# Side-chain changes in a minibinder against an alphaproteobacterial lipoprotein

The target was a lipoprotein from Alphaproteobacteria, or possibly one domain of it: MEIAMKPYAAIALFTALSIIAGCAPSQERFLAAREVLRGSEKARQYALSACVKKLSSAKDLKAGAILMDTSEKRAPRLACSRIVEAIRSRRLQYSDLVKLEQGRITPEMVKMIQGR

The starting design was a minibinder of 89 residues: NEEEEKAEEEERELEAFLRAAERDPNISPLQLQFLEEIAEYLRSQGKSGRQIIRILEFFIYIAAQGGRQFLGPFINFPKLEAAARGEIQ

The site had two main regions. Binder helices 2 and 3 lay across target I66, L67 and V110 and the loop from G103 to T106, with charged target residues such as D60 and R104 at the rim. Binder helices 4 and 5 occupied a largely nonpolar surface between target helices, including V36, Y46, C51, I83 and L97.

All structures and binding outcomes here were computed, and none was measured. Each step mutated the parent, meaning the best design up to that point, and was compared with it.

## Helices 3 to 5 and their nonpolar contacts

Step 1 combined R54→W, A63→N, L71→W and F74→W. In the parent, R54 formed a salt bridge with target D60, and A63 touched target G103. Binder L71 lay against target I83, L92, L97 and L100, while F74 sat in a pocket of target A47, C51, C80, I83, V84 and I87.

The predicted effect was negative. W54 lost the salt bridge, and N63 hydrogen-bonded to the backbone of target G103. W71 shifted toward target C23, A24 and P25, and W74 kept only part of the pocket. The tryptophans may have been too bulky for helix 4, though no single mutation could be blamed.

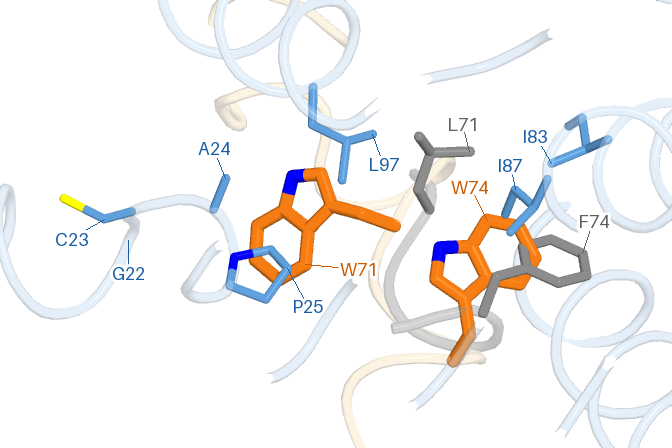
F74→W and L71→W near target P25, I83, I87 and L97, with old side chains gray, new ones orange and target residues blue. Each close-up shows one of several predicted models, with close polar atoms joined by dashes; the description keeps to bonds found in a majority of the models.

Step 2 made A83→L, where the alanine rested on target Y46. This variant was predicted to bind worse. Leucine still touched that tyrosine, but binder L71, P73 and F74 lost contact with target I83, A47 and C80, respectively. The extra bulk perhaps nudged helix 4 out of its seat.

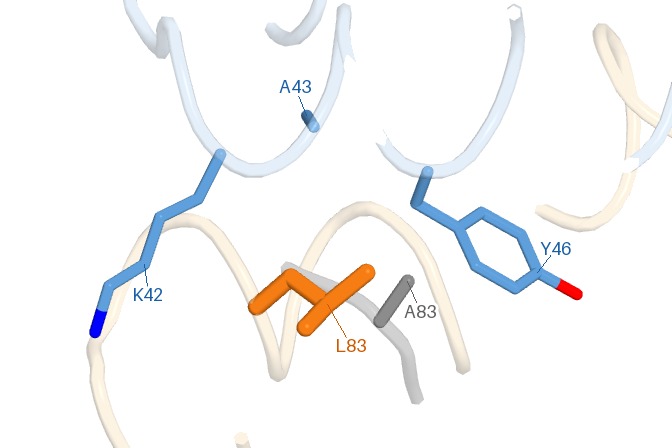
A83→L beside target K42, A43 and Y46.

Step 3 brought together Q45→V, F59→Y, F77→L and L80→W. Q45 had hydrogen-bonded to target Q114, and F59 had lain against target L67, I105 and V110. F77 had touched target A32 and V36, and L80 target A33, V36 and L37.

The result was a predicted loss. V45 traded the hydrogen bond for contact with target R116, and Y59 kept only target I105. L77 reached target R29 and W80 target Y46 and A47, but both left target V36. Any of these changes could have contributed.

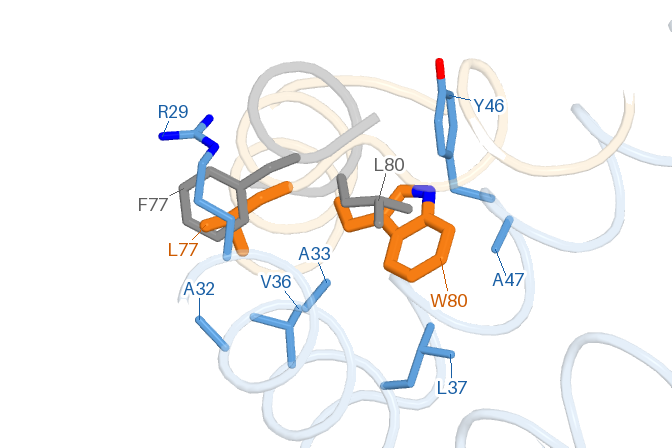
L80→W and F77→L among target R29, A33, V36, L37 and Y46.

Step 4 introduced Q31→I, F59→H, A63→P and R68→M. Q31 had grazed target G103, which binder A63 also touched. F59 had covered target L67, I105 and V110, and R68 had formed a salt bridge with target E101.

The predicted loss was large. The variant could not be placed reliably on the target, so there were no new contacts to interpret. A proline within helix 3 and a polar histidine on a nonpolar patch were plausible causes, but neither was tested alone.

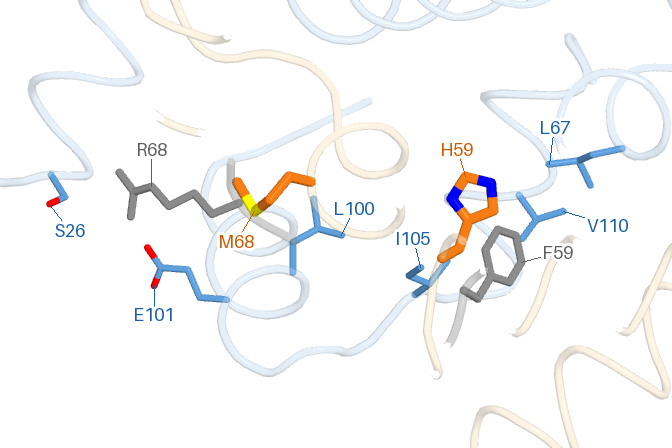
F59→H and R68→M, with the variant laid onto the parent's pose, near target L67, E101, I105 and V110.

## The rim of the site

Step 5 was F58→Y, at a ring that leaned on target A63. Predicted binding stayed about the same. The tyrosine kept that contact and also reached target D60, suggesting room for a hydroxyl but little use for it.

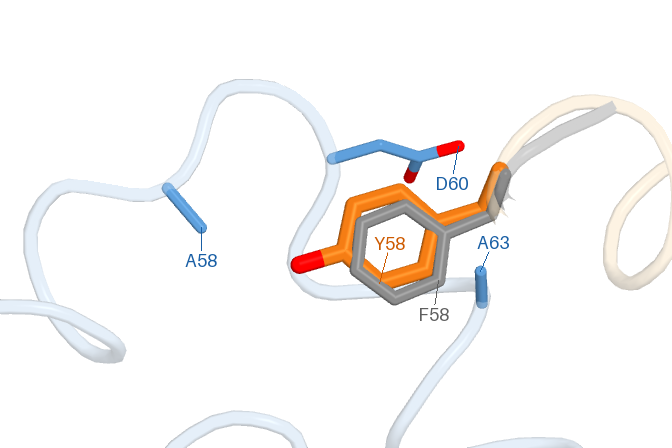
F58→Y next to target A58, D60 and A63.

In step 6, K79→R replaced a lysine lying along target Y46. The predicted effect was neutral. Arginine stayed against the ring and added a hydrogen bond to the same residue, which may have been worth little in competition with water.

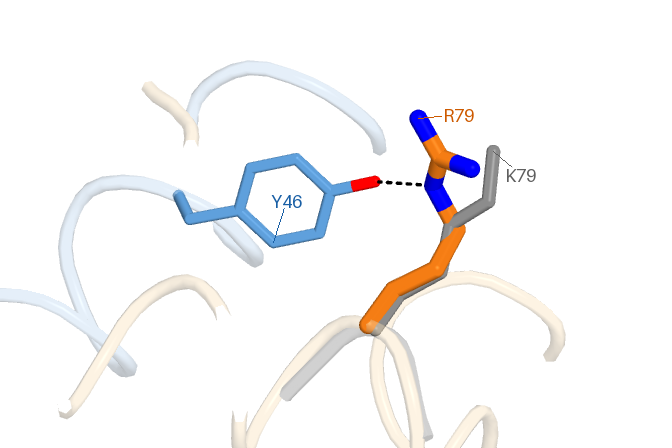
K79→R alongside target Y46.

Step 7 made R68→K at the salt bridge to target E101. There was no clear predicted change. Lysine gave up the bridge and only brushed target A21 and G22, so that charge pair was apparently dispensable.

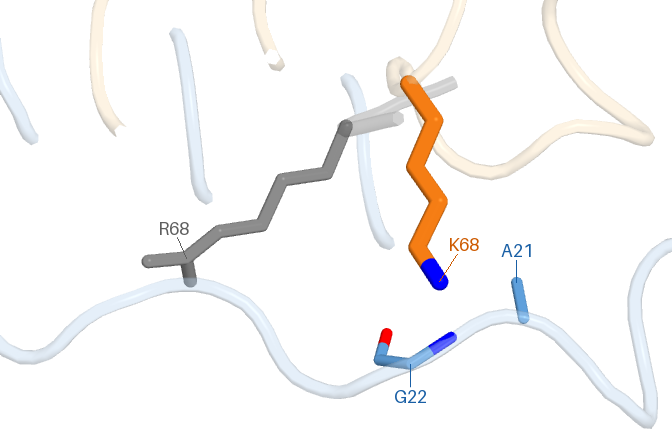
R68→K near target A21 and G22, with the old binder laid onto the new pose.

Step 8, L30→D, changed a leucine that touched target R104. The variant was predicted to bind about as well as the parent. The aspartate made no lasting contact with the target, and was presumably poorly placed to pair with the arginine.

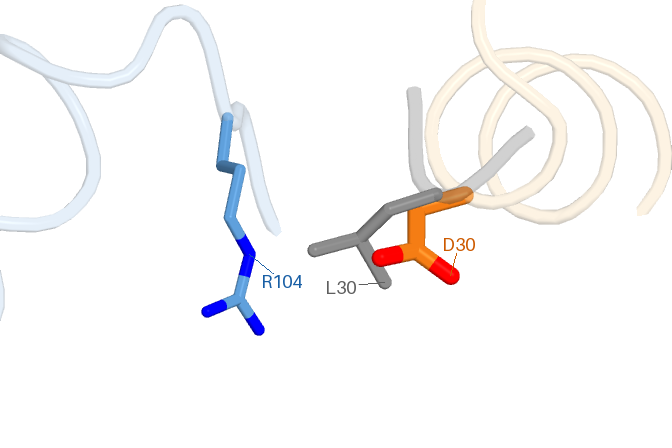
L30→D near target R104.

Step 9 tried R54→T. The arginine had paired with target D60, but also sat near the like charge of target K62. Predicted binding hardly moved. Threonine touched target K62, A63 and I66, and losing an attraction together with a repulsion may have evened out.

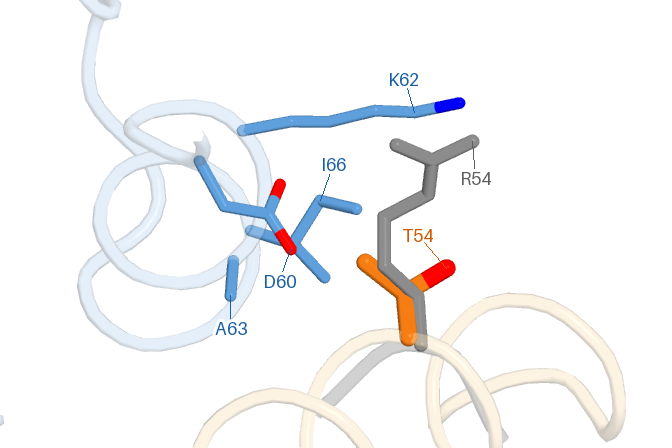
R54→T with target D60, K62, A63 and I66.

Step 10, still from the starting design, combined R54→L, Y61→R, R68→T and E81→Q. R54 and R68 had bridged to target D60 and E101, while Y61 and E81 had only skimmed target K59 and V36, respectively.

This was a predicted gain, and the variant became the parent, carrying all four mutations forward. L54 lay against target K62, and R61 took over the salt bridge to target D60. T68 touched target A24 and L97 and hydrogen-bonded to target E101, while Q81 remained marginal. Moving the positive charge along helix 3 may have kept the attraction without the repulsion, although no mutation's share was isolated.

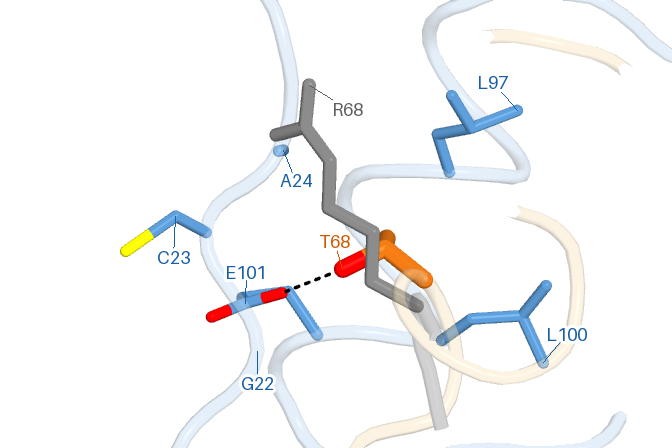
R68→T near target A24, L97, L100 and E101, with the old binder laid onto the new pose.

## Helix 5 and the pocket beneath helix 4

Step 11 made L80→F, where leucine met target A33, V36 and L37. The predicted effect was negative. The ring kept those neighbours and extended to target A43 and Y46, but binder L71 lost target I83 and L100, and F74 lost target C51. As in step 2, enlarging a helix 5 residue seemed to disturb helix 4, which would also fit the variant carrying W80.

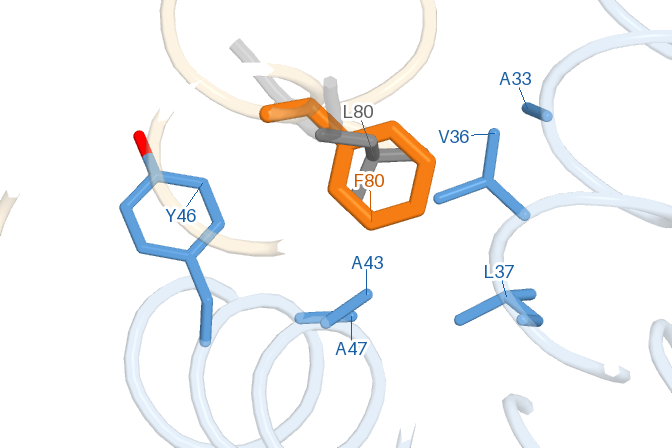
L80→F among target A33, V36, L37, A43 and Y46.

Step 12 combined E37→Y, I62→V, Q69→N and F74→Y. E37 and Q69 had made glancing contact with target P107 and K54, respectively. I62 had touched target I105, and F74 had filled the pocket around target C51 and I83.

Overall the predicted effect was neutral, and the parent stayed. Y37 settled on target P107, V62 kept its contact, and N69 hydrogen-bonded to target K54. Y74 remained in the pocket and hydrogen-bonded to the backbone of target C80. The cost of burying a hydroxyl, or contacts lost along helix 2, may have offset these additions.

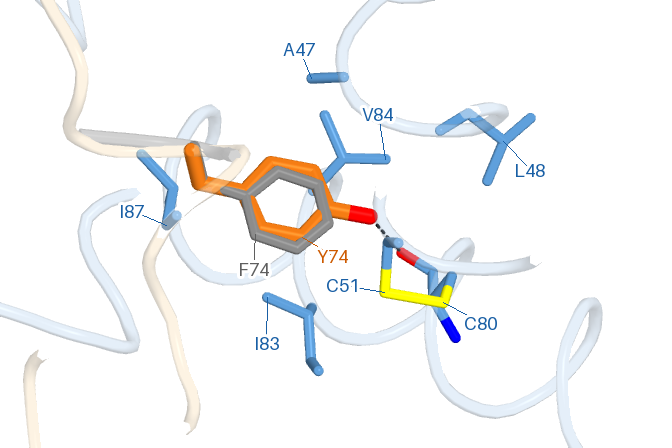
F74→Y with target A47, C51, C80, I83, V84 and I87.

## The target's R104 loop and its surroundings

Step 13 was F34→D, at a ring resting against target R104. The variant was predicted to bind better and became the parent. D34 formed a salt bridge with that arginine and touched target I105 and T106, while binder Q31 gained a hydrogen bond to the backbone of target G103. Unlike position 30, position 34 apparently held a carboxylate where the arginine could reach it, and the smaller side chain may have let helix 2 settle against the loop.

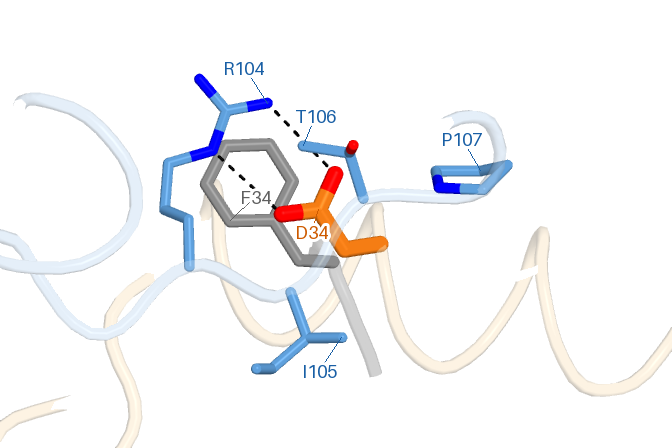
F34→D beside target R104, I105, T106 and P107.

Step 14 introduced D34→Y, Q51→L, I55→S and F59→Y. D34 had paired with target R104, Q51 had touched target I66, I55 had covered target I66 and L67, and F59 had met target L67, I105 and V110.

The variant was predicted to bind far worse. Y34 stayed on the loop without the salt bridge, and S55 scarcely reached target L67, while L51 and Y59 kept their neighbours. Binder K47 also lost its packing against target I66 and L67. Removing both the charge pair and the nonpolar cover was a likely cause, but the effects could not be separated.

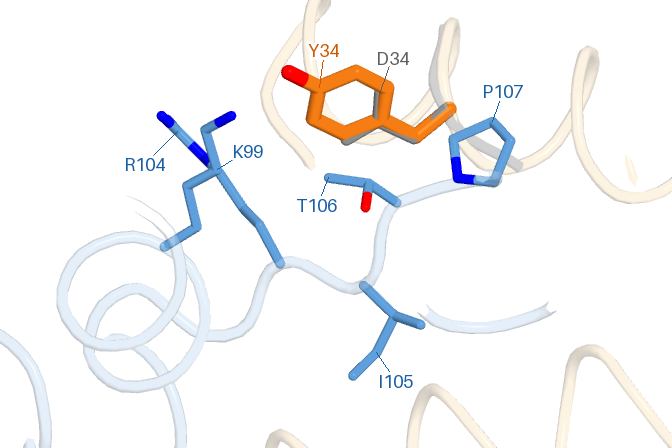
D34→Y near target R104, T106 and P107, with the old binder laid onto the new pose.

In step 15, F59→M replaced the ring that spanned target L67, I105 and V110. Predicted binding was essentially unchanged, and the parent kept phenylalanine. Methionine held target I105 and V110 but not L67, suggesting that a flexible nonpolar chain could stand in for the ring.

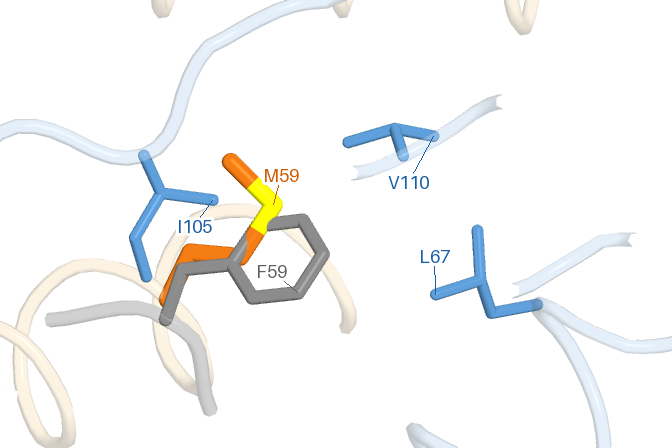
F59→M with target L67, I105 and V110.

Step 16 made A63→T, where the binder's alanine touched target G103. Neither a gain nor a loss was predicted, and the mutation was not kept. Threonine also reached target I105, but a few contacts elsewhere slipped, including binder Q31 with target R104, perhaps cancelling any benefit.

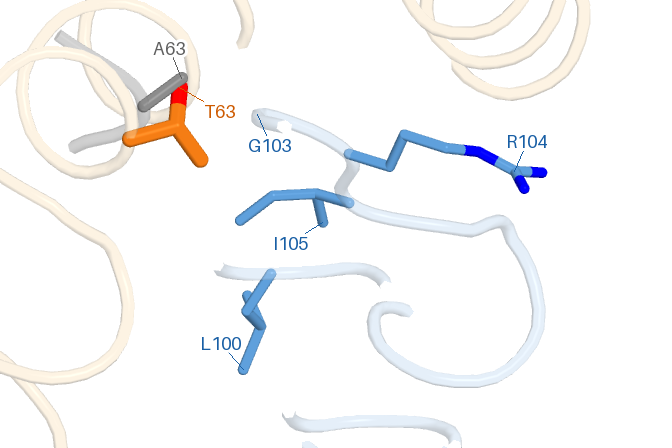
A63→T near target L100, G103, R104 and I105.

## The edge of helix 4

Step 17 tried Q69→E, at a glutamine just within reach of target K54. The predicted effect was neutral, and the parent stood. Glutamate likewise only grazed the lysine and formed no salt bridge, which probably explained why the charge added nothing.

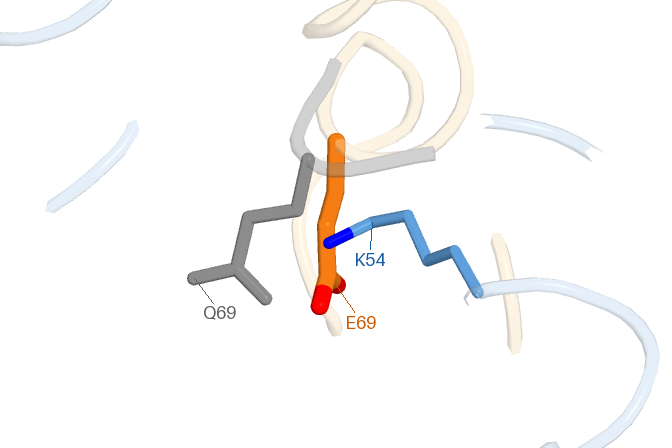
Q69→E near target K54.

## The whole interface

The best design came from step 13, carried F34→D, R54→L, Y61→R, R68→T and E81→Q, and was predicted to bind better than the start, with a confidently modelled interface.

Its sequence was: NEEEEKAEEEERELEAFLRAAERDPNISPLQLQDLEEIAEYLRSQGKSGRQIILILEFFIRIAAQGGTQFLGPFINFPKLQAAARGEIQ

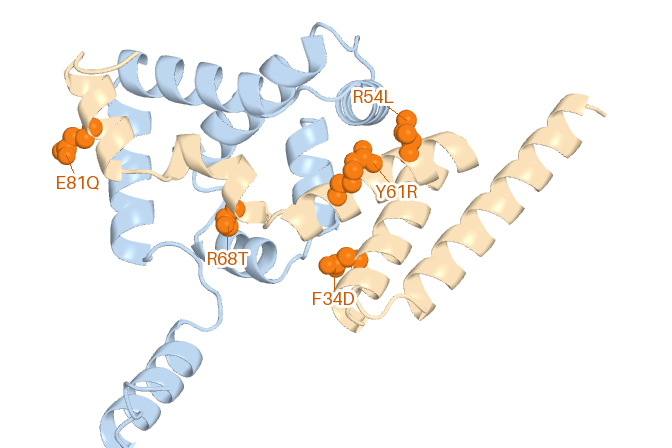
The final complex, with the target pale blue, the binder pale orange and side chains that differ from the start as orange spheres.

The predictions favored a nonpolar core of closely fitted side chains. Binder L71 and F74 sat around target I83, and F77, L80 and A83 lined the surface from target V36 to Y46. Binder I55 and F59 covered target I66, L67, I105 and V110, with Y41 and Q45 hydrogen-bonding to target Q114 nearby. Methionine was tolerated at binder position 59, as was tyrosine at 74 within a combination.

Extra bulk at binder positions 80 and 83 was disfavored even in single mutations. Tryptophan at 71 or 74, serine at 55, a polar ring at 59 and proline at 63 appeared only in combinations with predicted losses, so the case against each was weaker.

At the rim, the predictions favored well-placed charges: most clearly aspartate at binder position 34 against target R104 and, as part of a group, arginine at 61 against target D60 with an uncharged residue at 54 beside target K62. A charge that merely lay near its opposite, or an extra hydrogen bond at the edge, brought no predicted gain.